The binder, an antibody Fv, covered a largely acidic surface of a thioredoxin family protein from Alkalibacillus, comprising the N-terminal strand, the following helix and a neighbouring aromatic patch. All structures and binding outcomes described here were predicted computationally, not measured.

Target sequence: MSQTETLQSIEEVRAFVAENDHALLFISSQGCSVCSALWPRIQDELETYDNIALGYVDVDEVKEVSGEYLVFTAPITLVFQNQKEVMREDRFIRIEAFSEKMDLMLT

Starting design: VH: QVQLQQPGTELVKPGASVKLSCKASGYTFTKNRMHWVKQRPGQGLEWIGHIRPSYGITNYNEKFKRMATLTVDKSSSTAYMQLSSLTSEDSAVYYCARQITFRGNAMDYWGQGTSVTVSS VL: EIQMTQTTSSLSASLGDRVTISCRASQDIMNFLNWYQQKPDGTVKLLIYYANRLHSGVPSRFSGSGSGTDYSLTISNLEQEDIATYFCQQTKSSPLTFGGGTKLEIK

This is the structural model for those sequences.
Amino acid sequence: MSQTETLQSIEEVRAFVAENDHALLFISSQGCSVCSALWPRIQDELETYDNIALGYVDVDEVKEVSGEYLVFTAPITLVFQNQKEVMREDRFIRIEAFSEKMDLMLT
Amino acid sequence: QVQLQQPGTELVKPGASVKLSCKASGYTFTKNRMHWVKQRPGQGLEWIGHIRPSYGITNYNEKFKRMATLTVDKSSSTAYMQLSSLTSEDSAVYYCARQITFRGNAMDYWGQGTSVTVSS
Amino acid sequence: EIQMTQTTSSLSASLGDRVTISCRASQDIMNFLNWYQQKPDGTVKLLIYYANRLHSGVPSRFSGSGSGTDYSLTISNLEQEDIATYFCQQTKSSPLTFGGGTKLEIK
């Protein structure tokens, strides 16, 4: 089951992180082919969990996310547990290691 | 049972304003974004904007930003859209629609629509 | 702004037919694509969310497919109640945009 939505303002991003005990922000940019390839893999790895929310953010649409979450490249995957950032992965994310960490956090 | 109740018709003079209501029931009003969508006769759907009731967070289609204002009254579980400086091009059906949580921003329940007619 | 194109504006088919309705986005929308049914009386219902996920209570004869910029809604075993106009919608970027609609008639 996909637990995903797009976030279209910095206020929505803040509310998303505040309201979900486990939250993932996928921060993309326009024209990012690595982002297009990575996002479906992140979703596939997390599809079976029902206790994490996945938020998609385009940094060119929500510019404030860069300064607020210290995001200077795309893609960046941020994971929050109880409103605290606990994981940060760039384009070189190792999916198998990511999946193991997520399994420990969500089970 | 989720329901979104909208008045059926509104008659408005050119240049006037109208405040459209969308009364929600059957769910926790503050947990879901509410969207507003315009449909002119025989035409497609245009997204106007949405509001997150818990904090009043709004996002607007730039095309409608100068004429539409989205608000909520949490105590009555009612969303409002005020449309100002109306012209004949604003004659349309206006829907409210609830965003289902986490399903790709999909809108799972729609009101019946309010038909707004702008005429002199 | 992302343009959504439904090339076929109206379509006639017979009861029991299999019908496919196409929707094209002007850029990659990352499966943030929903399908809606609008009955002649104006009633609107969600059919498919996130490109290919069947909404609760929707008959399984409806299915969604596609990725990137090209998406489709398929209705198998067409029934009388399927007389409606079908709209695709992207939710990847603000403003959210709909296709122009495909009106389905039963001959």
């Amino acid at each position: 089951m996909s637990q995903t939505e797009t976030l279209q303002s910095i206020e929505e991003v803040r509310a998303f992180v505040a309201e979900n005990d486990h939250a993932l922000l996928f921060i993309s940019s326009q024209g990012c082919s690595v982002c297009s390839a990575l996002w479906p893999r992140i979703q596939d790895e997390l599809e079976t969990y029902d206790n994490i929310a996945l938020g998609y953010v385009d940094v060119d649409e929500v510019k404030e996310v860069s300064g607020e979450y210290l995001v200077f490249t795309a893609p960046i995957t941020l994971v929050f547990q109880n409103q605290k950032e606990v994981m940060r992965e760039d384009r070189f994310i190792r999916i198998e290691a990511f999946s193991e960490k997520m399994d420990l956090m969500l089970t | 049972q989720v329901q979104l109740q909208q008045p059926g018709t509104e008659l408005v003079k050119p240049g006037a304003s109208v405040k459209l209501s969308c009364k929600a029931s059957g769910y926790t009003f503050t947990k879901n974004r509410m969207h507003w969508v315009k449909q002119r006769p025989g035409q497609g759907l245009e997204w106007i904007g949405h509001i997150r009731p818990s904090y009043g967070i709004t996002n607007y289609n730039e095309k409608f930003k100068r004429m539409a204002t989205l608000t909520v009254d949490k105590s009555s579980s009612t969303a409002y859209m005020q449309l100002s400086s109306l012209t004949s091009e604003d004659s349309a059906v206006y829907y409210c629609a609830r965003q289902i949580t986490f399903r790709g921003n999909a809108m799972d329940y729609w009101g019946q629509g309010t038909s707004v007619t702008v005429s002199s | 702004e992302i343009q959504m194109t439904q090339t076929t504006s109206s379509l006639s088919a017979s009861l029991g037919d299999r019908v496919t309705i196409s929707c094209r986005a002007s850029q990659d929308i990352m499966n943030f694509l929903n399908w809606y049914q609008q009955k002649p009386d104006g009633t609107v219902k969600l059919l498919i969310y996130y490109a290919n996920r069947l909404h609760s209570g929707v008959p399984s004869r409806f299915s969604g497919s596609g990725s990137g910029t090209d998406y489709s809604l398929t209705i198998s075993n067409l029934e009388q109640e399927d007389i409606a106009t079908y709209f695709c919608q992207q939710t990847k970027s603000s403003p959210l945009t709909f296709g122009g609609g495909t009106k389905l008639e039963i001959k």

Numbering is sequential along each chain. Binder residues are marked VH or VL, and unmarked residues belong to the target. Initially, CDR-H3 ran along Gln3 to Thr6, CDR-H2 faced Glu11 to Glu19, and CDR-L1 covered Trp39 and Tyr56. Each variant was made from, and compared with, the best design so far, the incumbent.

## Variant 1

VH p.Arg103Lys + VL p.Leu96Tyr ranked higher and became the incumbent. In CDR-H3, VH Lys103 formed a backbone hydrogen bond with Thr4, which the arginine had only grazed. In CDR-L3, VL Tyr96 packed against Gln8 and hydrogen-bonded to it, whereas leucine had scarcely reached it. Either edit could explain the gain.

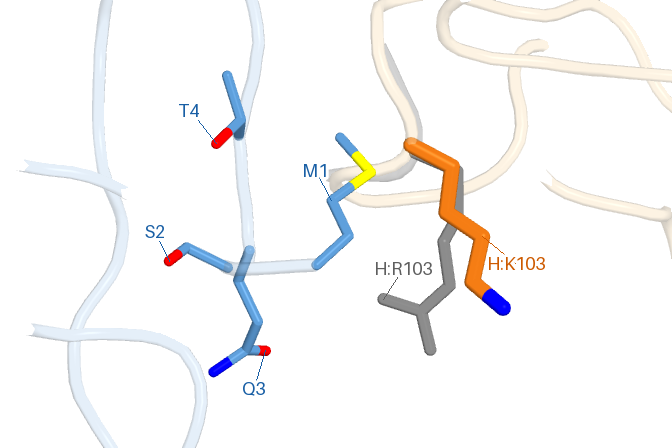
VH p.Arg103Lys beside Met1 to Thr4, with the old side chain gray, the new one orange and target residues blue. In every panel, a dashed line is a polar contact in that particular model; the discussion ignores those that don't recur across predictions.

## Variant 2

Predicted binding improved with VH p.Gln99Glu + VH p.Phe102Gly + VL p.Met30Phe, and all three were kept. VL Phe30 retained methionine's packing on Ser36, Trp39 and Tyr56, adding Cys35 and a backbone hydrogen bond to Trp39. VH Gly102 gave up packing on Gln3, Glu5 and Ala53 but preserved the backbone bond with Thr4. VH Glu99 put a like charge near Glu5, which glutamine had hardly touched. Individual contributions were unresolved.

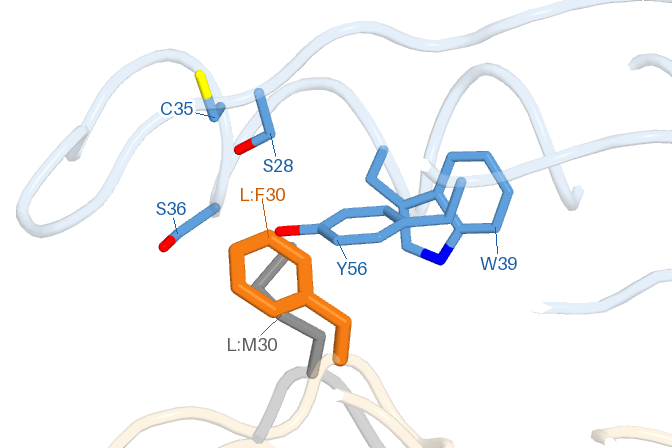
VL p.Met30Phe with Cys35, Ser36, Trp39 and Tyr56.

## Variant 3

VH p.Tyr55Phe + VH p.Lys103His + VL p.Arg53Leu ranked far lower. VH Phe55 packed on Ala15 and Glu19 as tyrosine had, and VH His103 made a backbone bond with Thr4. In CDR-L2, VL Leu53 lost arginine's contact with Met1. Removing positive charge near an acidic target may have been costly, but no edit was isolated.

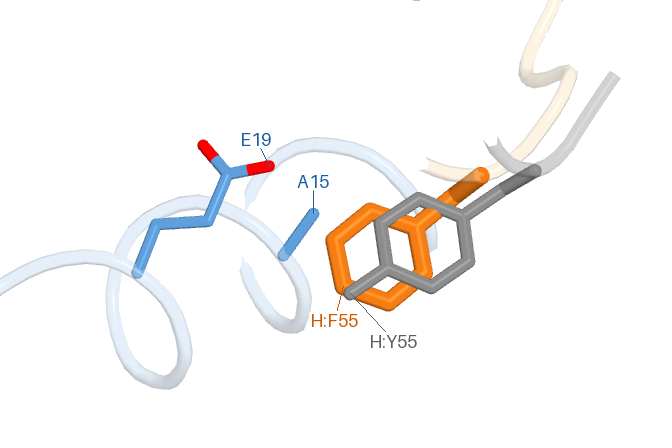
VH p.Tyr55Phe with Ala15 and Glu19.

## Variant 4

VH p.Gly102Tyr left predicted binding essentially unchanged and was not adopted. Tyrosine kept the backbone bond with Thr4, packed on Gln3, Glu5, Phe16, Asn20 and Ala53, and hydrogen-bonded to Asn20. This extra contact brought no evident benefit, suggesting that the position contributed mainly through its backbone.

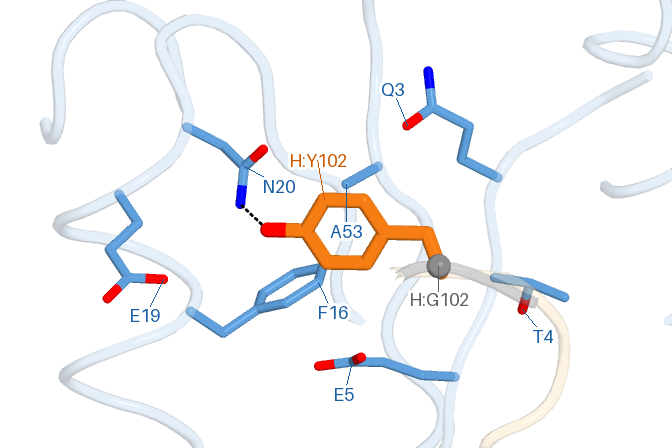
VH p.Gly102Tyr with Gln3 to Glu5, Phe16, Asn20 and Ala53.

## Variant 5

With VH p.Arg52Phe, predicted affinity rose, and the edit was carried forward. Arginine had formed salt bridges with Glu12 and Glu19 and packed on Ala15, whereas phenylalanine only brushed Ala15. Meanwhile, VH His50 hydrogen-bonded to Glu12, VH Tyr55 to Glu19, and the VL Lys92 backbone to Gln8. These neighbours may have compensated; the new ring's own contacts did not explain the gain.

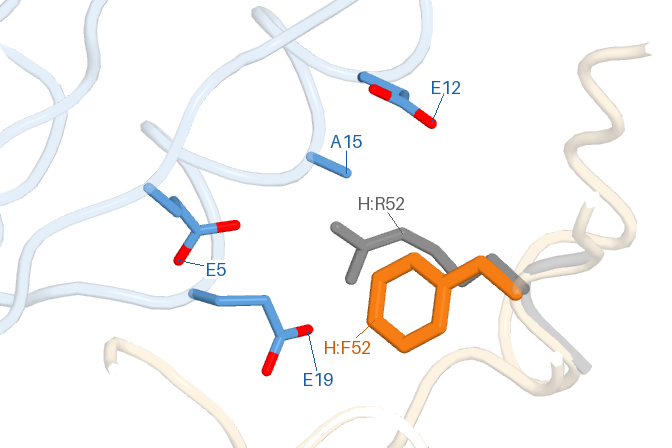
VH p.Arg52Phe with Glu12, Ala15 and Glu19.

## Variant 6

VL p.Ser94Tyr ranked worse. Tyrosine still packed on Gln8 and gained a hydrogen bond to Glu12, but serine's backbone bond to Gln8 disappeared. VL Tyr96 also lost its packing on Gln8, and VH Ile57 on Glu12, suggesting that the larger ring crowded this junction.

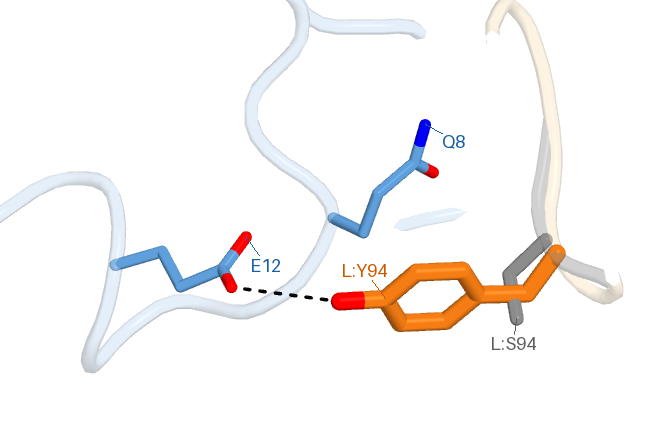
VL p.Ser94Tyr with Gln8 and Glu12.

## Variant 7

VH p.Gly102Leu + VL p.Phe30Met ranked about level with the incumbent, which stayed. VH Leu102 added packing on Gln3, Glu5 and Ala53 while keeping the Thr4 bond. VL Met30 still covered Ser36, Trp39 and Tyr56, without the Cys35 contact or the backbone bond to Trp39. The edits may have been neutral or offset each other.

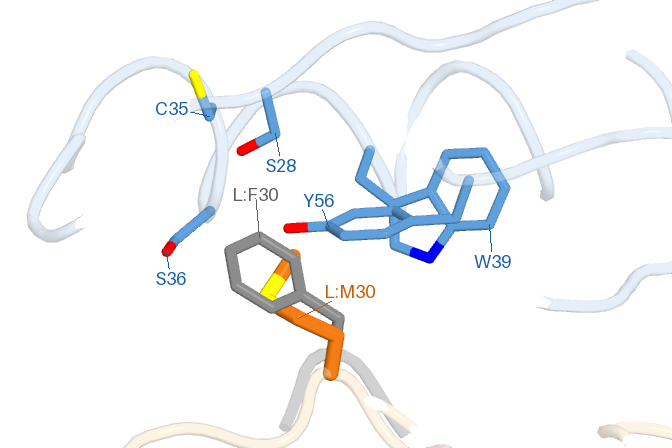
VL p.Phe30Met with Cys35, Ser36, Trp39 and Tyr56.

## Variant 8

Predicted affinity fell sharply with VH p.Gly102Pro + VL p.Arg53Leu. VH Pro102 retained the backbone bond with Thr4, and VL Leu53 made only marginal contact with Met1, where arginine had packed. Proline may have strained the loop. However, the VL edit had also accompanied the large drop in variant 3, making it a suspect although it was never tested alone.

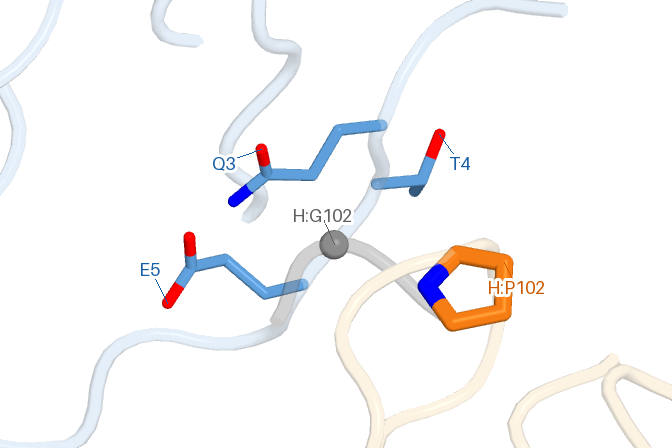
VH p.Gly102Pro beside Gln3, Thr4 and Glu5.

## Variant 9

VH p.Asn59Thr made no appreciable difference to predicted binding and was dropped. Both small polar side chains lay just within reach of Gln8 and Glu12, consistent with a peripheral role for this CDR-H2 position.

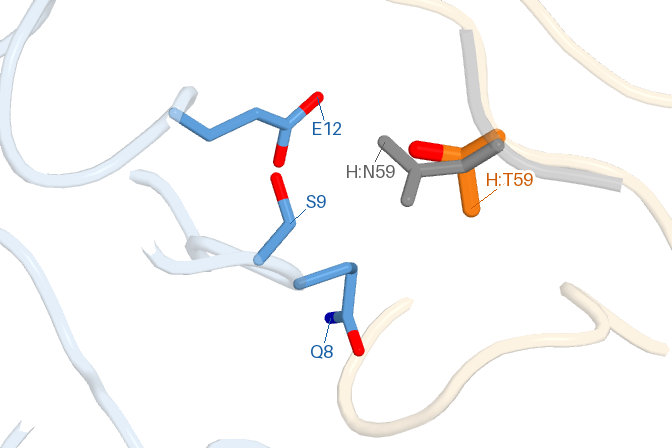
VH p.Asn59Thr near Gln8, Ser9 and Glu12.

## Variant 10

VH p.Asn105Leu + VL p.Lys92Ser ranked far worse, with no reliable pose. In the incumbent, VH Asn105 had packed on Glu5 and hydrogen-bonded to the side chain and backbone of Thr6. VL Lys92 had packed on Tyr56 and formed salt bridges with Asp58 and Glu61. Leucine has no polar side-chain group and serine no charge, so either loss could have been responsible.

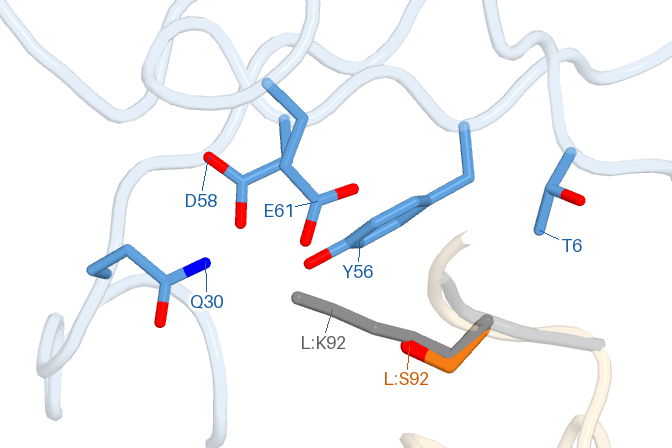
VL p.Lys92Ser, laid onto the incumbent's pose, with Tyr56, Asp58 and Glu61.

## Variant 11

For VL p.Gln27Ser + VL p.Phe32Trp, predicted binding was reduced. VL Ser27 lost a faint contact with Gln30, while VL Trp32 packed on Thr4, Glu5, Thr6, Trp39 and Tyr56 as phenylalanine had. Elsewhere, the VH Arg33 salt bridge with Glu12 and the VL Asp28 bond to Ser36 disappeared. The bulkier indole may have shifted the binder, though it was not tested separately.

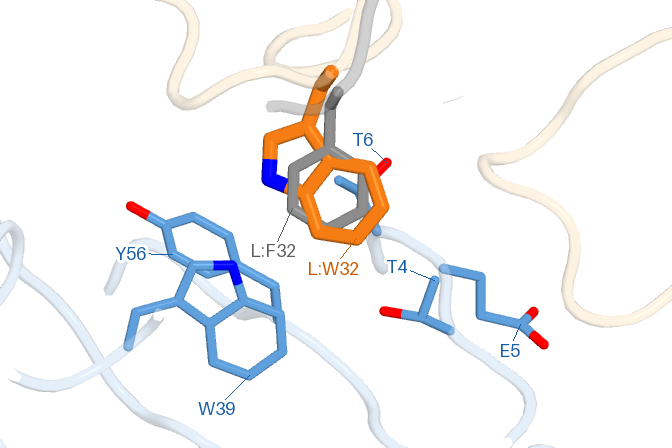
VL p.Phe32Trp with Thr4 to Thr6, Trp39 and Tyr56.

## Variant 12

VL p.Phe32Arg ranked much lower, and the binder adopted a different pose. Phenylalanine had bridged the N-terminal strand and the Trp39/Tyr56 patch; arginine instead formed a salt bridge with Glu61. This site apparently favored a hydrophobic ring over a charge, despite the target's overall acidity.

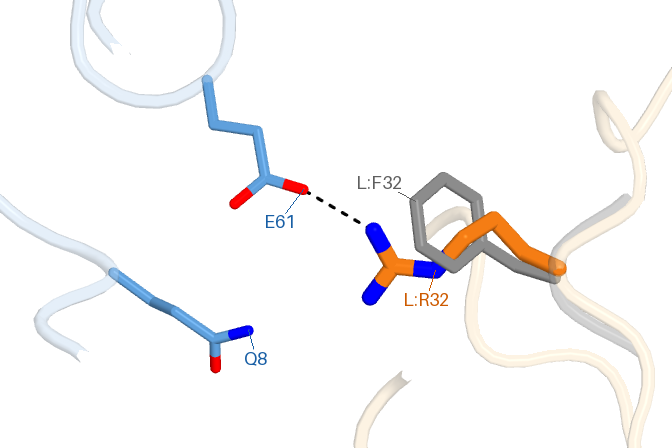
VL p.Phe32Arg near Gln8 and Glu61, with the old binder laid onto the new pose.

## Variant 13

A large fall in predicted affinity followed VH p.Gly102Ser + VL p.Phe30Ser + VL p.Ser93Glu, and no pose could be assigned with confidence. VH Gly102 had bonded to Thr4, VL Phe30 had covered the aromatic patch, and VL Ser93 had hydrogen-bonded to Glu61. Lost hydrophobic cover and repulsion from Glu61 were both plausible, but inseparable, causes.

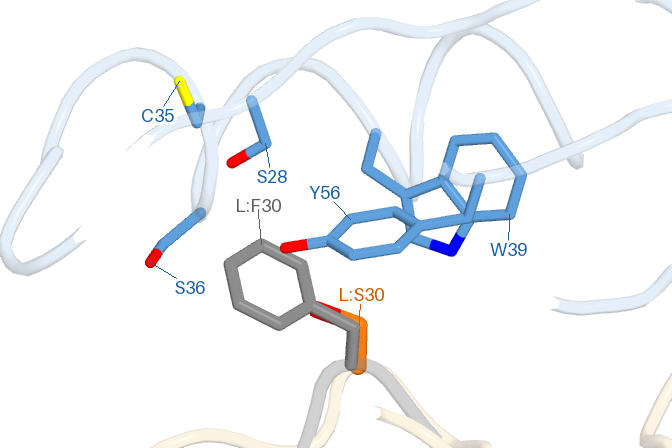
VL p.Phe30Ser, laid onto the incumbent's pose, with Cys35, Ser36, Trp39 and Tyr56.

## Variant 14

VL p.Phe30Leu + VL p.Ser93Gly ranked about the same and was not retained. VL Leu30 maintained packing on Ser36, Trp39 and Tyr56, but not Cys35. VL Gly93 lost the hydrogen bond to Glu61, and the VL Lys92 salt bridge with Asp58 also lapsed, while VL Arg53 gained one with Glu47. An aliphatic side chain thus appeared adequate at VL position 30.

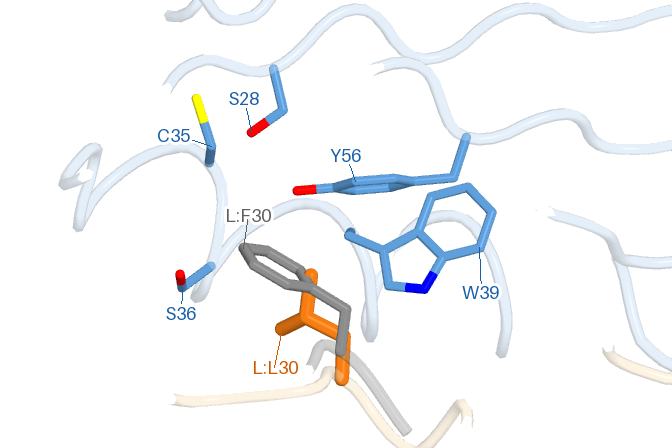
VL p.Phe30Leu with Cys35, Ser36, Trp39 and Tyr56.

## Variant 15

VH p.Gly102Thr reduced predicted binding. The backbone bond with Thr4 persisted, but VH Arg33 and VH Ile57 lost their salt bridge and packing, respectively, with Glu12. Since tyrosine had been tolerated, size was an unlikely cause; threonine's β-branching may have altered the loop.

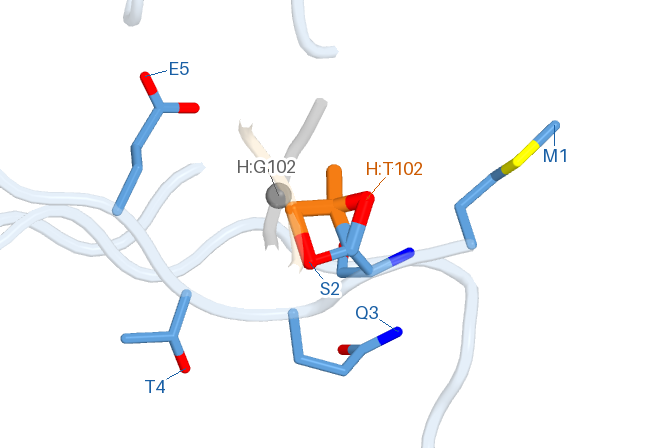
VH p.Gly102Thr beside Met1 to Glu5.

## Final design

Variant 5 was the overall best, ranking far higher than the start with a confidently predicted interface. It carried VH p.Arg52Phe + p.Gln99Glu + p.Phe102Gly + p.Arg103Lys and VL p.Met30Phe + p.Leu96Tyr.

Final sequence: VH: QVQLQQPGTELVKPGASVKLSCKASGYTFTKNRMHWVKQRPGQGLEWIGHIFPSYGITNYNEKFKRMATLTVDKSSSTAYMQLSSLTSEDSAVYYCAREITGKGNAMDYWGQGTSVTVSS VL: EIQMTQTTSSLSASLGDRVTISCRASQDIFNFLNWYQQKPDGTVKLLIYYANRLHSGVPSRFSGSGSGTDYSLTISNLEQEDIATYFCQQTKSSPYTFGGGTKLEIK

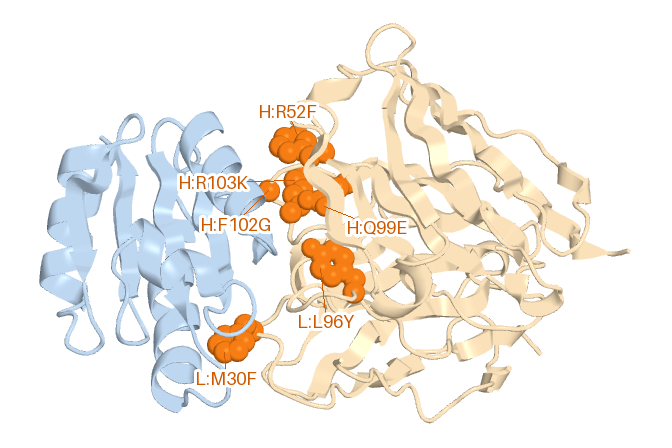
The final complex, with the target pale blue, the binder pale orange and side chains differing from the start as orange spheres.

## What the target favors

The predictions favored backbone pairing of VH positions 102 to 104 with Thr4, with glycine sufficient at 102, and hydrophobic cover over Trp39 and Tyr56. That cover came from phenylalanine at VL 32 and phenylalanine, or apparently leucine or methionine, at VL 30. A small residue suited VL 94 beside Gln8, and phenylalanine outranked arginine at VH 52.

The modelled interface also rested on VH Asn105 at Thr6, VL Tyr96 at Gln8, VH Arg33 at Glu5 and Glu12, and VL Lys92 at Asp58 and Glu61, although none was varied alone.

The predictions argued most directly against arginine at VL 32, tyrosine at VL 94 and threonine at VH 102. Combined edits also counseled against replacing VL Arg53 with leucine, enlarging VL Phe32, or placing an acidic residue opposite Glu61. Additional contacts or salt bridges did not reliably improve predicted binding.